Interviewer: The target is a 2Fe-2S ferredoxin-type domain-containing protein from a Flavobacteriaceae bacterium.

Target sequence: MNDEAFLKIILDGQENVLTIDSSKTILDWALDNEIDAPYSCQGGACCTCIARLKNGEVEMSENSILSQEEIDEGLILTCISIPKTKNILVDYDDI

Starting binder: SYDRLIRILRILLRILRRMKGPRMRRLIKIILFRFKIIRRYRERGEESEELIRNIELAIRYIIYQIRRANQ

Predicted complex (target, then binder):
Amino acid sequence: MNDEAFLKIILDGQENVLTIDSSKTILDWALDNEIDAPYSCQGGACCTCIARLKNGEVEMSENSILSQEEIDEGLILTCISIPKTKNILVDYDDI
Amino acid sequence: SYDRLIRILRILLRILRRMKGPRMRRLIKIILFRFKIIRRYRERGEESEELIRNIELAIRYIIYQIRRANQ
Repeated sequence: MNDEAFLKIILDGQENVLTIDSSKTILDWALDNEIDAPYSCQGGACCTCIARLKNGEVEMSENSILSQEEIDEGLILTCISIPKTKNILVDYDDI
Repeated sequence: SYDRLIRILRILLRILRRMKGPRMRRLIKIILFRFKIIRRYRERGEESEELIRNIELAIRYIIYQIRRANQ
């Protein structure tokens, strides 16, 4: 049994709070909850799904796009980001 | 290759700048970020089929959002 985690997504000036776990990516959680999150590829390296991680931690599996400096500034690719902490804030409007 | 994609992105940027709303502003930022990535690869002398494909997919997404906004 995975512990519950909470994901807040800021998109188009709207806030959405979801109960999640570590089984799916941030993007998948958003899409499965009918949030119109941006994406364009299936392979997990699309720049379109970019957002800023403002709270919490994620693990990104295969990153060929973001530089280490961009990652250090909090940028993530939500299509390859797995939640790792109990509270996560992802802001699509701050890129 | 990159030159063609850059021309398409510039056209989309001009269209987006005439449109209003936070979604369109985010699409502008996505295009600007794509230019940064393209510049980075060109400076390293690298050309990637995967990068080209990912830019083409992003272009299709942007066009879809522009058409959606005009409906």

Designer: All structures and outcomes here are unverified predictions from a model, not measurements.

Interviewer: In the first round, is Tyr41→Phe + Arg68→Tyr deleterious to binding?

Designer: No, it is predicted to be neutral, so the starting design stays. The binder's second helix loses Tyr41's hydrogen bond to the backbone of target Ser64, and its third loses Arg68's salt bridge to target Asp36. New contacts elsewhere may compensate.

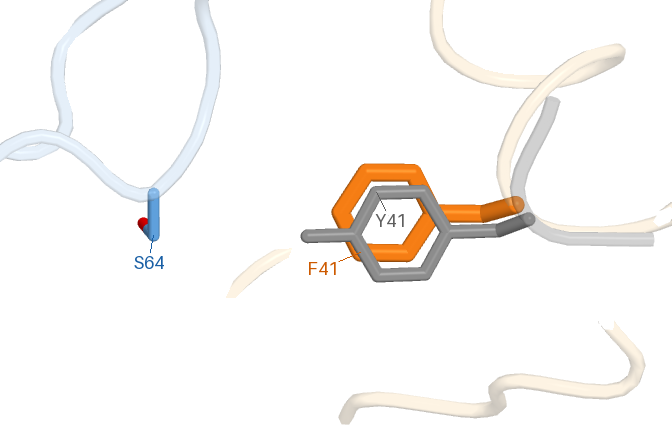
Tyr41→Phe beside target Ser64, with the old side chain gray, the new one orange and target residues blue. These views use one predicted model apiece and draw its polar contacts as dashes; only those that persist from model to model count as bonds in the text.

Interviewer: Weaker or stronger with Pro22→Ala + Ile30→Phe + Phe33→Tyr?

Designer: Stronger in the model, making this the best design so far. All lie in the second helix. Ala22 keeps proline's contact with target Asp12, while the larger Phe30 reaches Pro38 as well as Thr48. Tyr33 loses target Leu66 but stays against Cys47 and Ile50, and its hydroxyl adds a hydrogen bond to Glu70. No single substitution can take the credit.

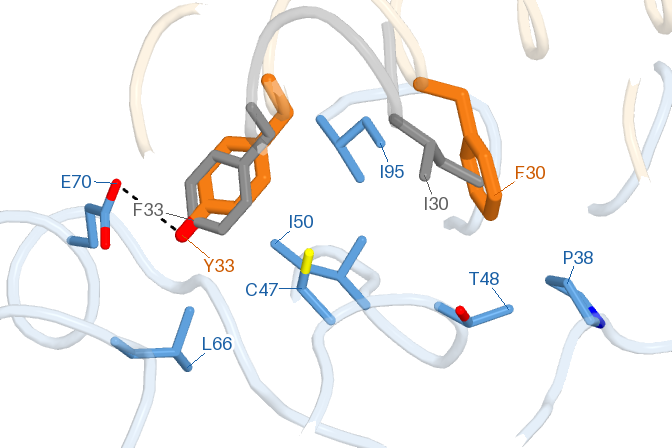
Phe33→Tyr and Ile30→Phe near target Pro38, Cys47, Thr48, Ile50 and Glu70.

Interviewer: Does Tyr61→Phe impair binding?

Designer: Yes, severely, the model predicts, and it can no longer place the binder reliably. Tyr61, in the third helix, rests against target Pro38. Only a hydroxyl is removed, and that contact doesn't explain so large a loss. The tyrosine stays.

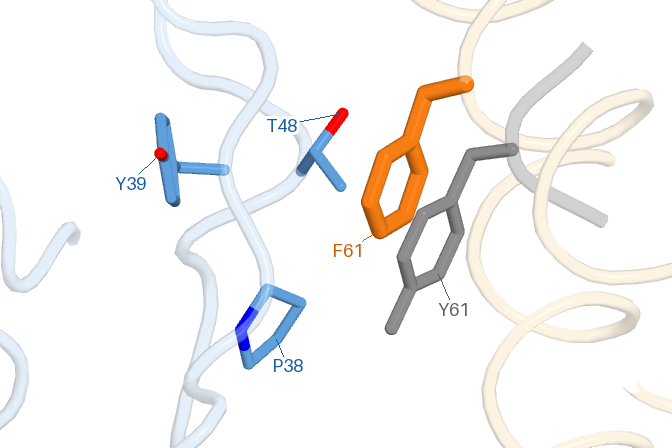
Tyr61→Phe near target Pro38, Tyr39 and Thr48.

Interviewer: With Phe30→Leu + Glu50→Asn as the only difference from the best design so far, would binding remain the same?

Designer: No, it is expected to decrease, so neither is kept. Leu30 touches target Ile95 instead of Pro38 and Thr48, while position 50, in the third helix, loses a faint contact with target Ala45. Losing the broad aromatic ring seems the likelier cause.

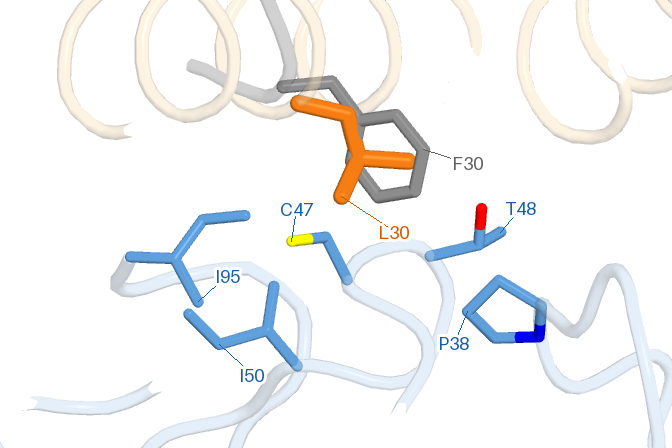
Phe30→Leu near target Pro38, Thr48 and Ile95.

Interviewer: Is Lys36→Met + Glu50→Arg deleterious?

Designer: Yes, strongly so in the prediction, and the pair is dropped. Uncharged methionine cannot keep the second helix's salt bridge from Lys36 to target Glu70, and Arg50 reverses a charge near target Ala45. The binder's placement becomes uncertain, and either could be responsible.

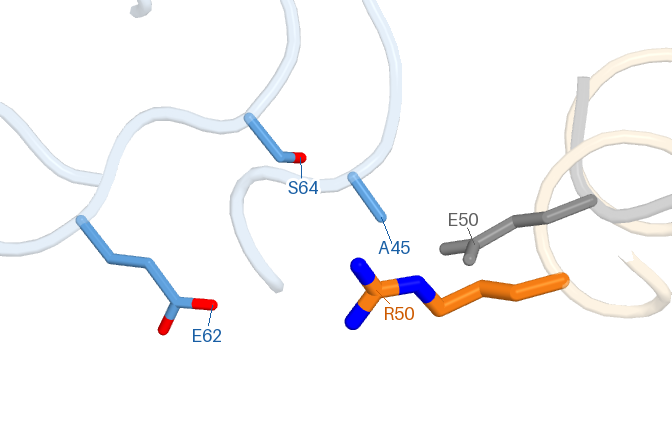
Glu50→Arg near target Ala45, Glu62 and Ser64.

Interviewer: Does Ile37→Phe + Arg40→Gln make it weaker or stronger?

Designer: Much weaker, as modelled, with no dependable complex, so both are discarded. In the second helix, Ile37 only grazes target Ile65, but Arg40 hydrogen-bonds to that residue's backbone and pairs with Glu70. Glutamine lacks arginine's charge and reach, and phenylalanine may crowd the site.

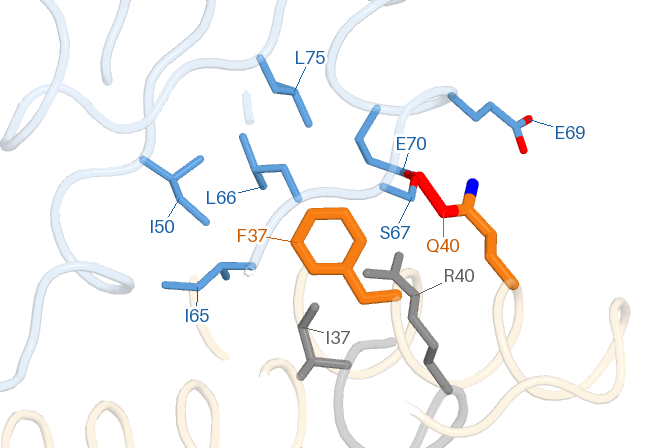
Ile37→Phe and Arg40→Gln near target Ile65, Leu66 and Glu70.

Interviewer: Is binding impaired by Arg26→His + Arg34→His?

Designer: Yes, heavily, in a prediction too uncertain to show new contacts. Both arginines stay in the second helix. Arg26 forms salt bridges with target Asp12 and Asp93 and lies against Leu11 and Tyr92. Arg34 touches target Cys47 and hydrogen-bonds to Thr48. Short, mostly neutral histidine probably cannot span those aspartates.

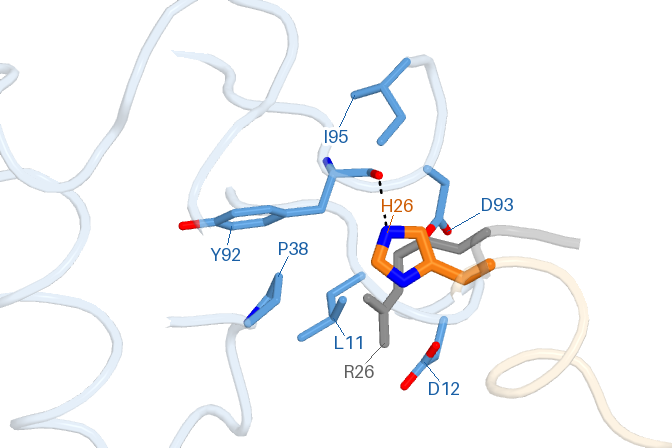
Arg26→His near target Leu11, Asp12, Tyr92 and Asp93.

Interviewer: Would binding stay the same with only Arg26→Thr + Glu50→Val?

Designer: No, it is predicted to fall sharply, with no clear docking position, and neither is adopted. Threonine cannot make Arg26's salt bridges, which probably matters more than Glu50's glancing contact with target Ala45. Both new residues are also beta-branched, which helices tend to disfavor.

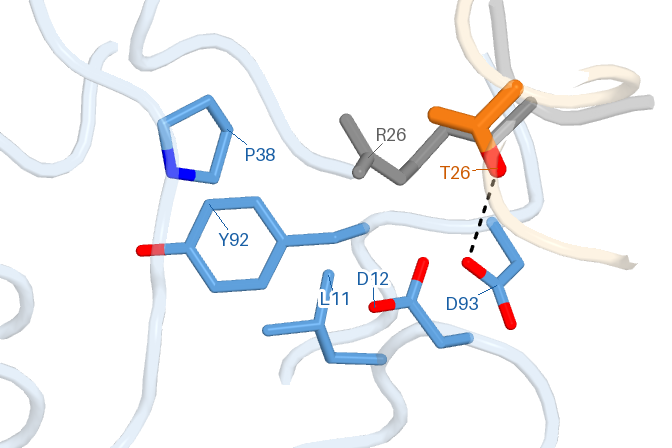
Arg26→Thr near target Asp12, Tyr92 and Asp93.

Interviewer: Is Lys29→Arg + Phe30→Ile harmful?

Designer: Yes, the computed loss is large, and both are set aside. Position 29, in the second helix, moves its backbone hydrogen bond from target Asp93 to Ile95. Ile30 keeps target Thr48 but not Pro38, and binder Arg34 loses its hydrogen bond to Thr48. Shrinking position 30 is again a suspect, though it isn't isolated.

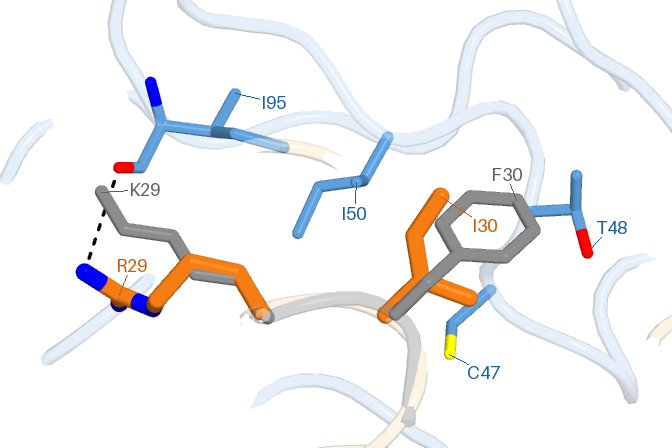
Phe30→Ile and Lys29→Arg near target Thr48 and Ile95, with the old binder laid onto the new pose.

Interviewer: Weaker or stronger with Lys29→Glu?

Designer: Far weaker by prediction, with no reliable binding geometry, so lysine remains. It donates a hydrogen bond to the backbone of target Asp93. Glutamate cannot do that, and its charge would probably be repelled by this acidic end of the target.

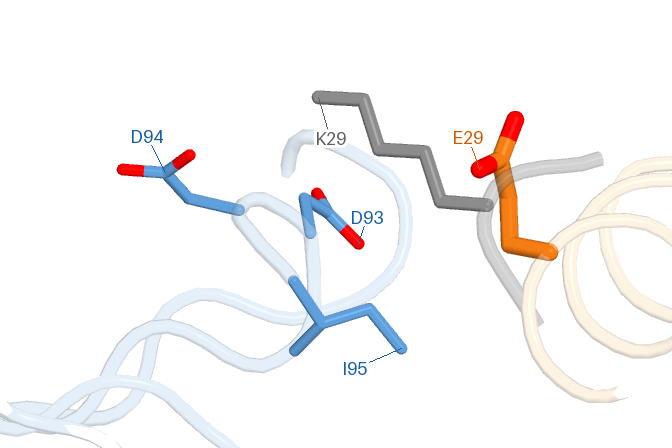
Lys29→Glu near target Asp93, Asp94 and Ile95.

Interviewer: Does Phe30→Ala + Leu57→Arg impair binding?

Designer: Yes, badly in the model, which finds no convincing arrangement. Alanine removes the ring that covers target Pro38 and Thr48, while arginine puts a charge where Leu57, in the third helix, meets target Ser40. Either could hurt, and neither goes forward.

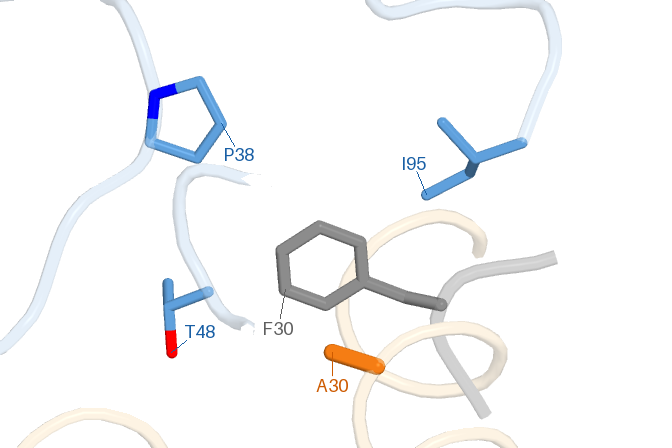
Phe30→Ala near target Pro38, Thr48 and Ile95.

Interviewer: If Ala58→Asp were the only difference, would binding remain the same?

Designer: No, it is predicted to increase, giving a new best design so far. Ala58, in the third helix, has no lasting target contact, whereas aspartate accepts a hydrogen bond from target Thr48. Binder Arg34 shifts its own bond from Thr48 to the Cys47 backbone. A short acceptor seems to suit this loop.

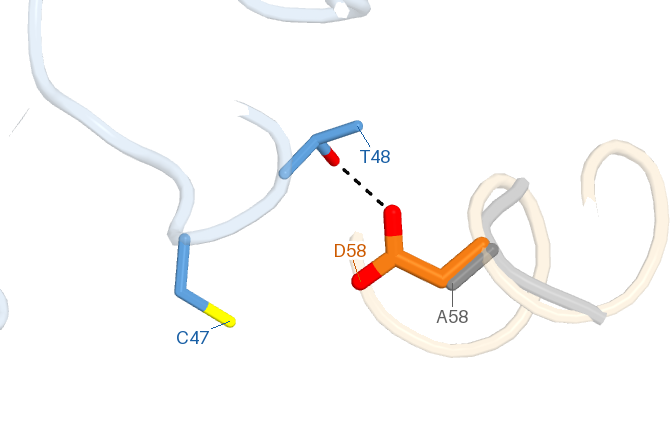
Ala58→Asp beside target Cys47 and Thr48.

Interviewer: Is Ile31→Ala + Leu57→Met deleterious?

Designer: No, it is neutral in the model and isn't carried forward. Position 31, in the second helix, makes no consistent target contact either way, and methionine brushes target Ser40 as lightly as leucine does.

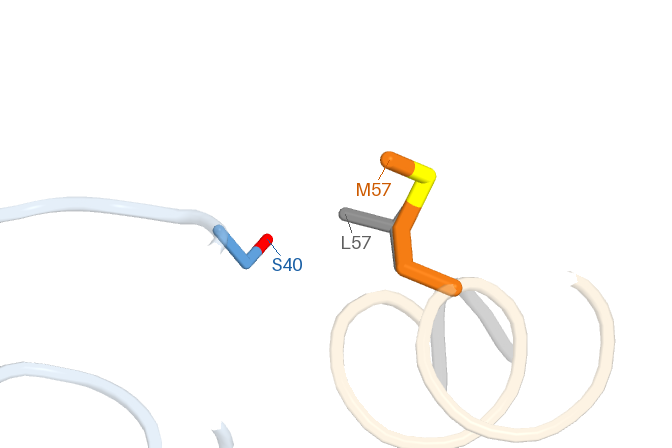
Leu57→Met beside target Ser40.

Interviewer: Is the binder weaker or stronger with Ala22→Arg + Arg26→Lys?

Designer: Much weaker, the model suggests, and its placement is doubtful, so both are rejected. Arg22 adds bulk where alanine sits against target Asp12. Lys26 keeps the charge but lacks arginine's broad, forked tip, which may be needed to hold both target Asp12 and Asp93.

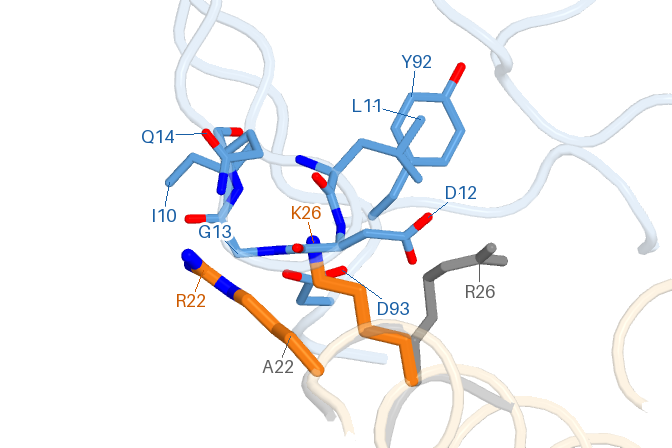
Arg26→Lys and Ala22→Arg near target Asp12, Tyr92 and Asp93, with the variant laid onto the earlier design's pose.

Interviewer: Does Arg40→Tyr + Asn54→Thr impair binding?

Designer: Yes, the predicted loss is severe, with no trustworthy complex, and neither is retained. Tyrosine cannot replace Arg40's salt bridge to target Glu70. Asn54, in the third helix, touches target Cys46 and hydrogen-bonds to the Ala45 backbone, which the shorter threonine may not reach.

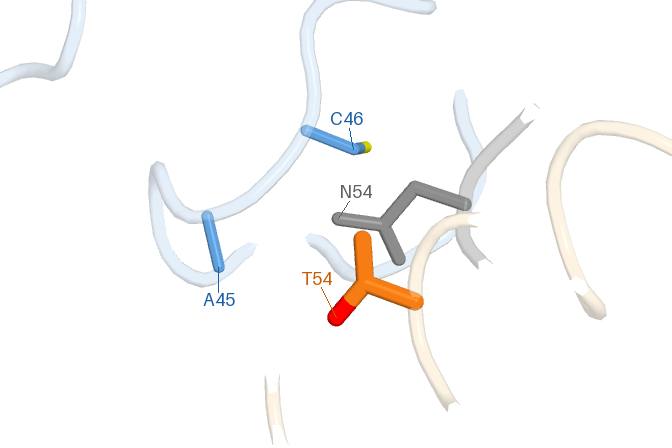
Asn54→Thr beside target Ala45 and Cys46.

Interviewer: Would Arg34→Leu + Leu57→Met leave binding the same?

Designer: No, computed binding increases, and this becomes the best design so far. Leu34 gives up arginine's backbone hydrogen bond and only skims target Cys47. However, Met57 settles against target Ser40 and Cys41, and the binder's Phe30 gains Cys47 and Ile50. Met57 brought no gain alongside Ala31, so removing Arg34 may allow closer nonpolar packing.

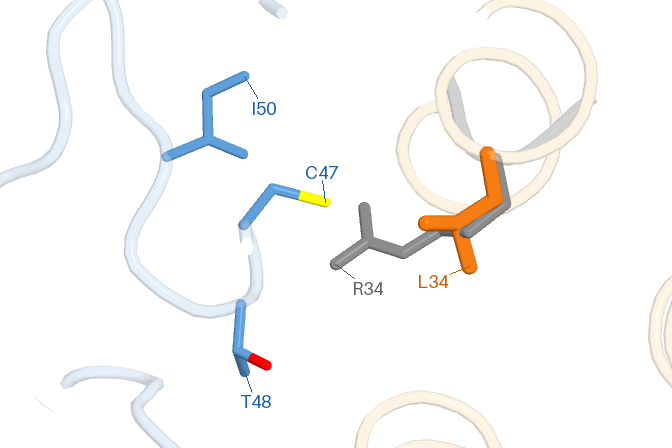
Arg34→Leu near target Cys47, Thr48 and Ile50.

Interviewer: Is Ile31→Ala + Ile37→Val detrimental?

Designer: No, it is predicted to be advantageous, and both join the best design so far. Ala31 still has no regular partner, and Val37 loses isoleucine's contact with target Cys47. The binder's Asp58 now lies against Cys47 and hydrogen-bonds to its backbone. Trimming bulk may let the loop seat better, though that is an inference.

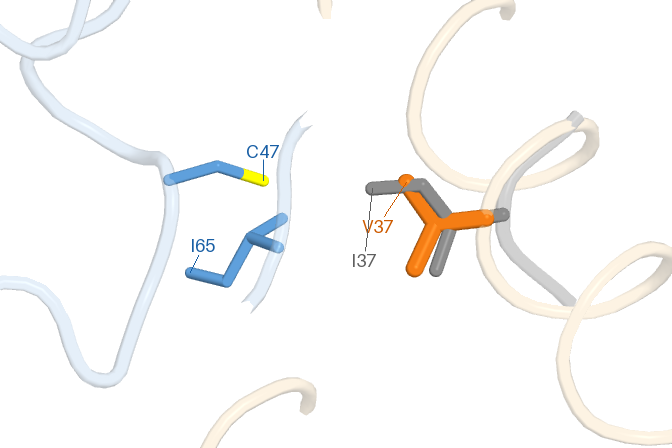
Ile37→Val near target Cys47 and Ile65.

Interviewer: Weaker or stronger with Lys29→Arg + Lys36→Arg?

Designer: Neither, as predicted, so the lysines stay. Arg36 preserves the salt bridge to target Glu70. Arg29 adds one to target Asp94 and a hydrogen bond to the Ile95 backbone, without overall benefit. Either basic residue appears acceptable at these positions.

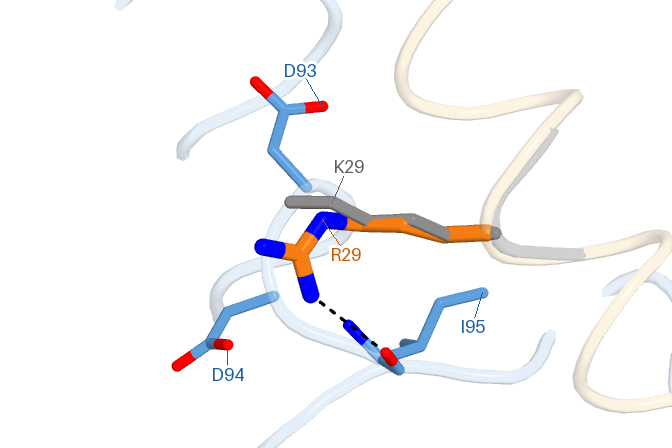
Lys29→Arg near target Asp93, Asp94 and Ile95.

Interviewer: Does Lys36→Gln + Arg40→Asn + Arg68→Pro impair binding?

Designer: Yes, greatly in the model, which cannot settle on a complex, so all are dropped. They remove the charges that pair with target Glu70 and Asp36, and proline may also distort the third helix.

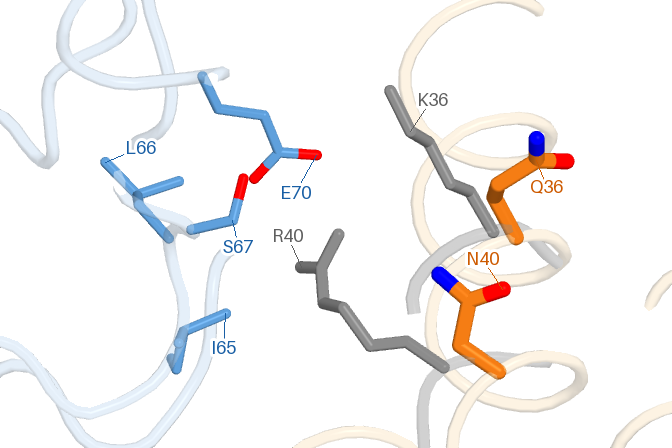
Arg40→Asn and Lys36→Gln near target Ile65 and Glu70, with the variant laid onto the earlier design's pose.

Interviewer: Which design is best overall?

Designer: The one carrying Pro22→Ala + Ile30→Phe + Ile31→Ala + Phe33→Tyr + Arg34→Leu + Ile37→Val + Leu57→Met + Ala58→Asp. It is predicted to bind far better than the start, with a confidently modelled interface.

Final binder: SYDRLIRILRILLRILRRMKGARMRRLIKFALYLFKVIRRYRERGEESEELIRNIEMDIRYIIYQIRRANQ

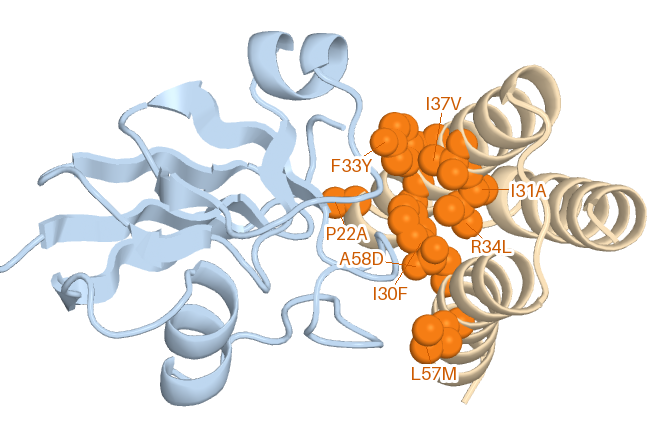
The final complex, with the target pale blue, the binder pale orange and side chains that differ from the start as orange spheres.

Interviewer: What does this target want from a binder?

Designer: The predictions favor a closely fitted core flanked by positive charge. In the second helix, Phe30 covers target Cys47, Thr48, Ile50 and Ile95, while Tyr33 meets Cys47 and Ile50 and hydrogen-bonds to Glu70. In the third, Tyr61 rests on target Pro38, Met57 meets Cys41, and the short polar Asn54 and Asp58 hydrogen-bond to the loop from Ala45 to Thr48.

Around that core, they favor arginine at binder position 26 for target Asp12 and Asp93, lysine or arginine at 29 for the target's acidic tail, and a basic residue at 36 with Arg40 for target Glu70. Modest nonpolar side chains suit binder positions 34 and 37.

The clearest things to avoid are glutamate at 29 and phenylalanine at 61. Shrinking Phe30, replacing Arg26 or Arg40, and neutralizing Lys36 also fare poorly in the predictions, though always alongside other substitutions.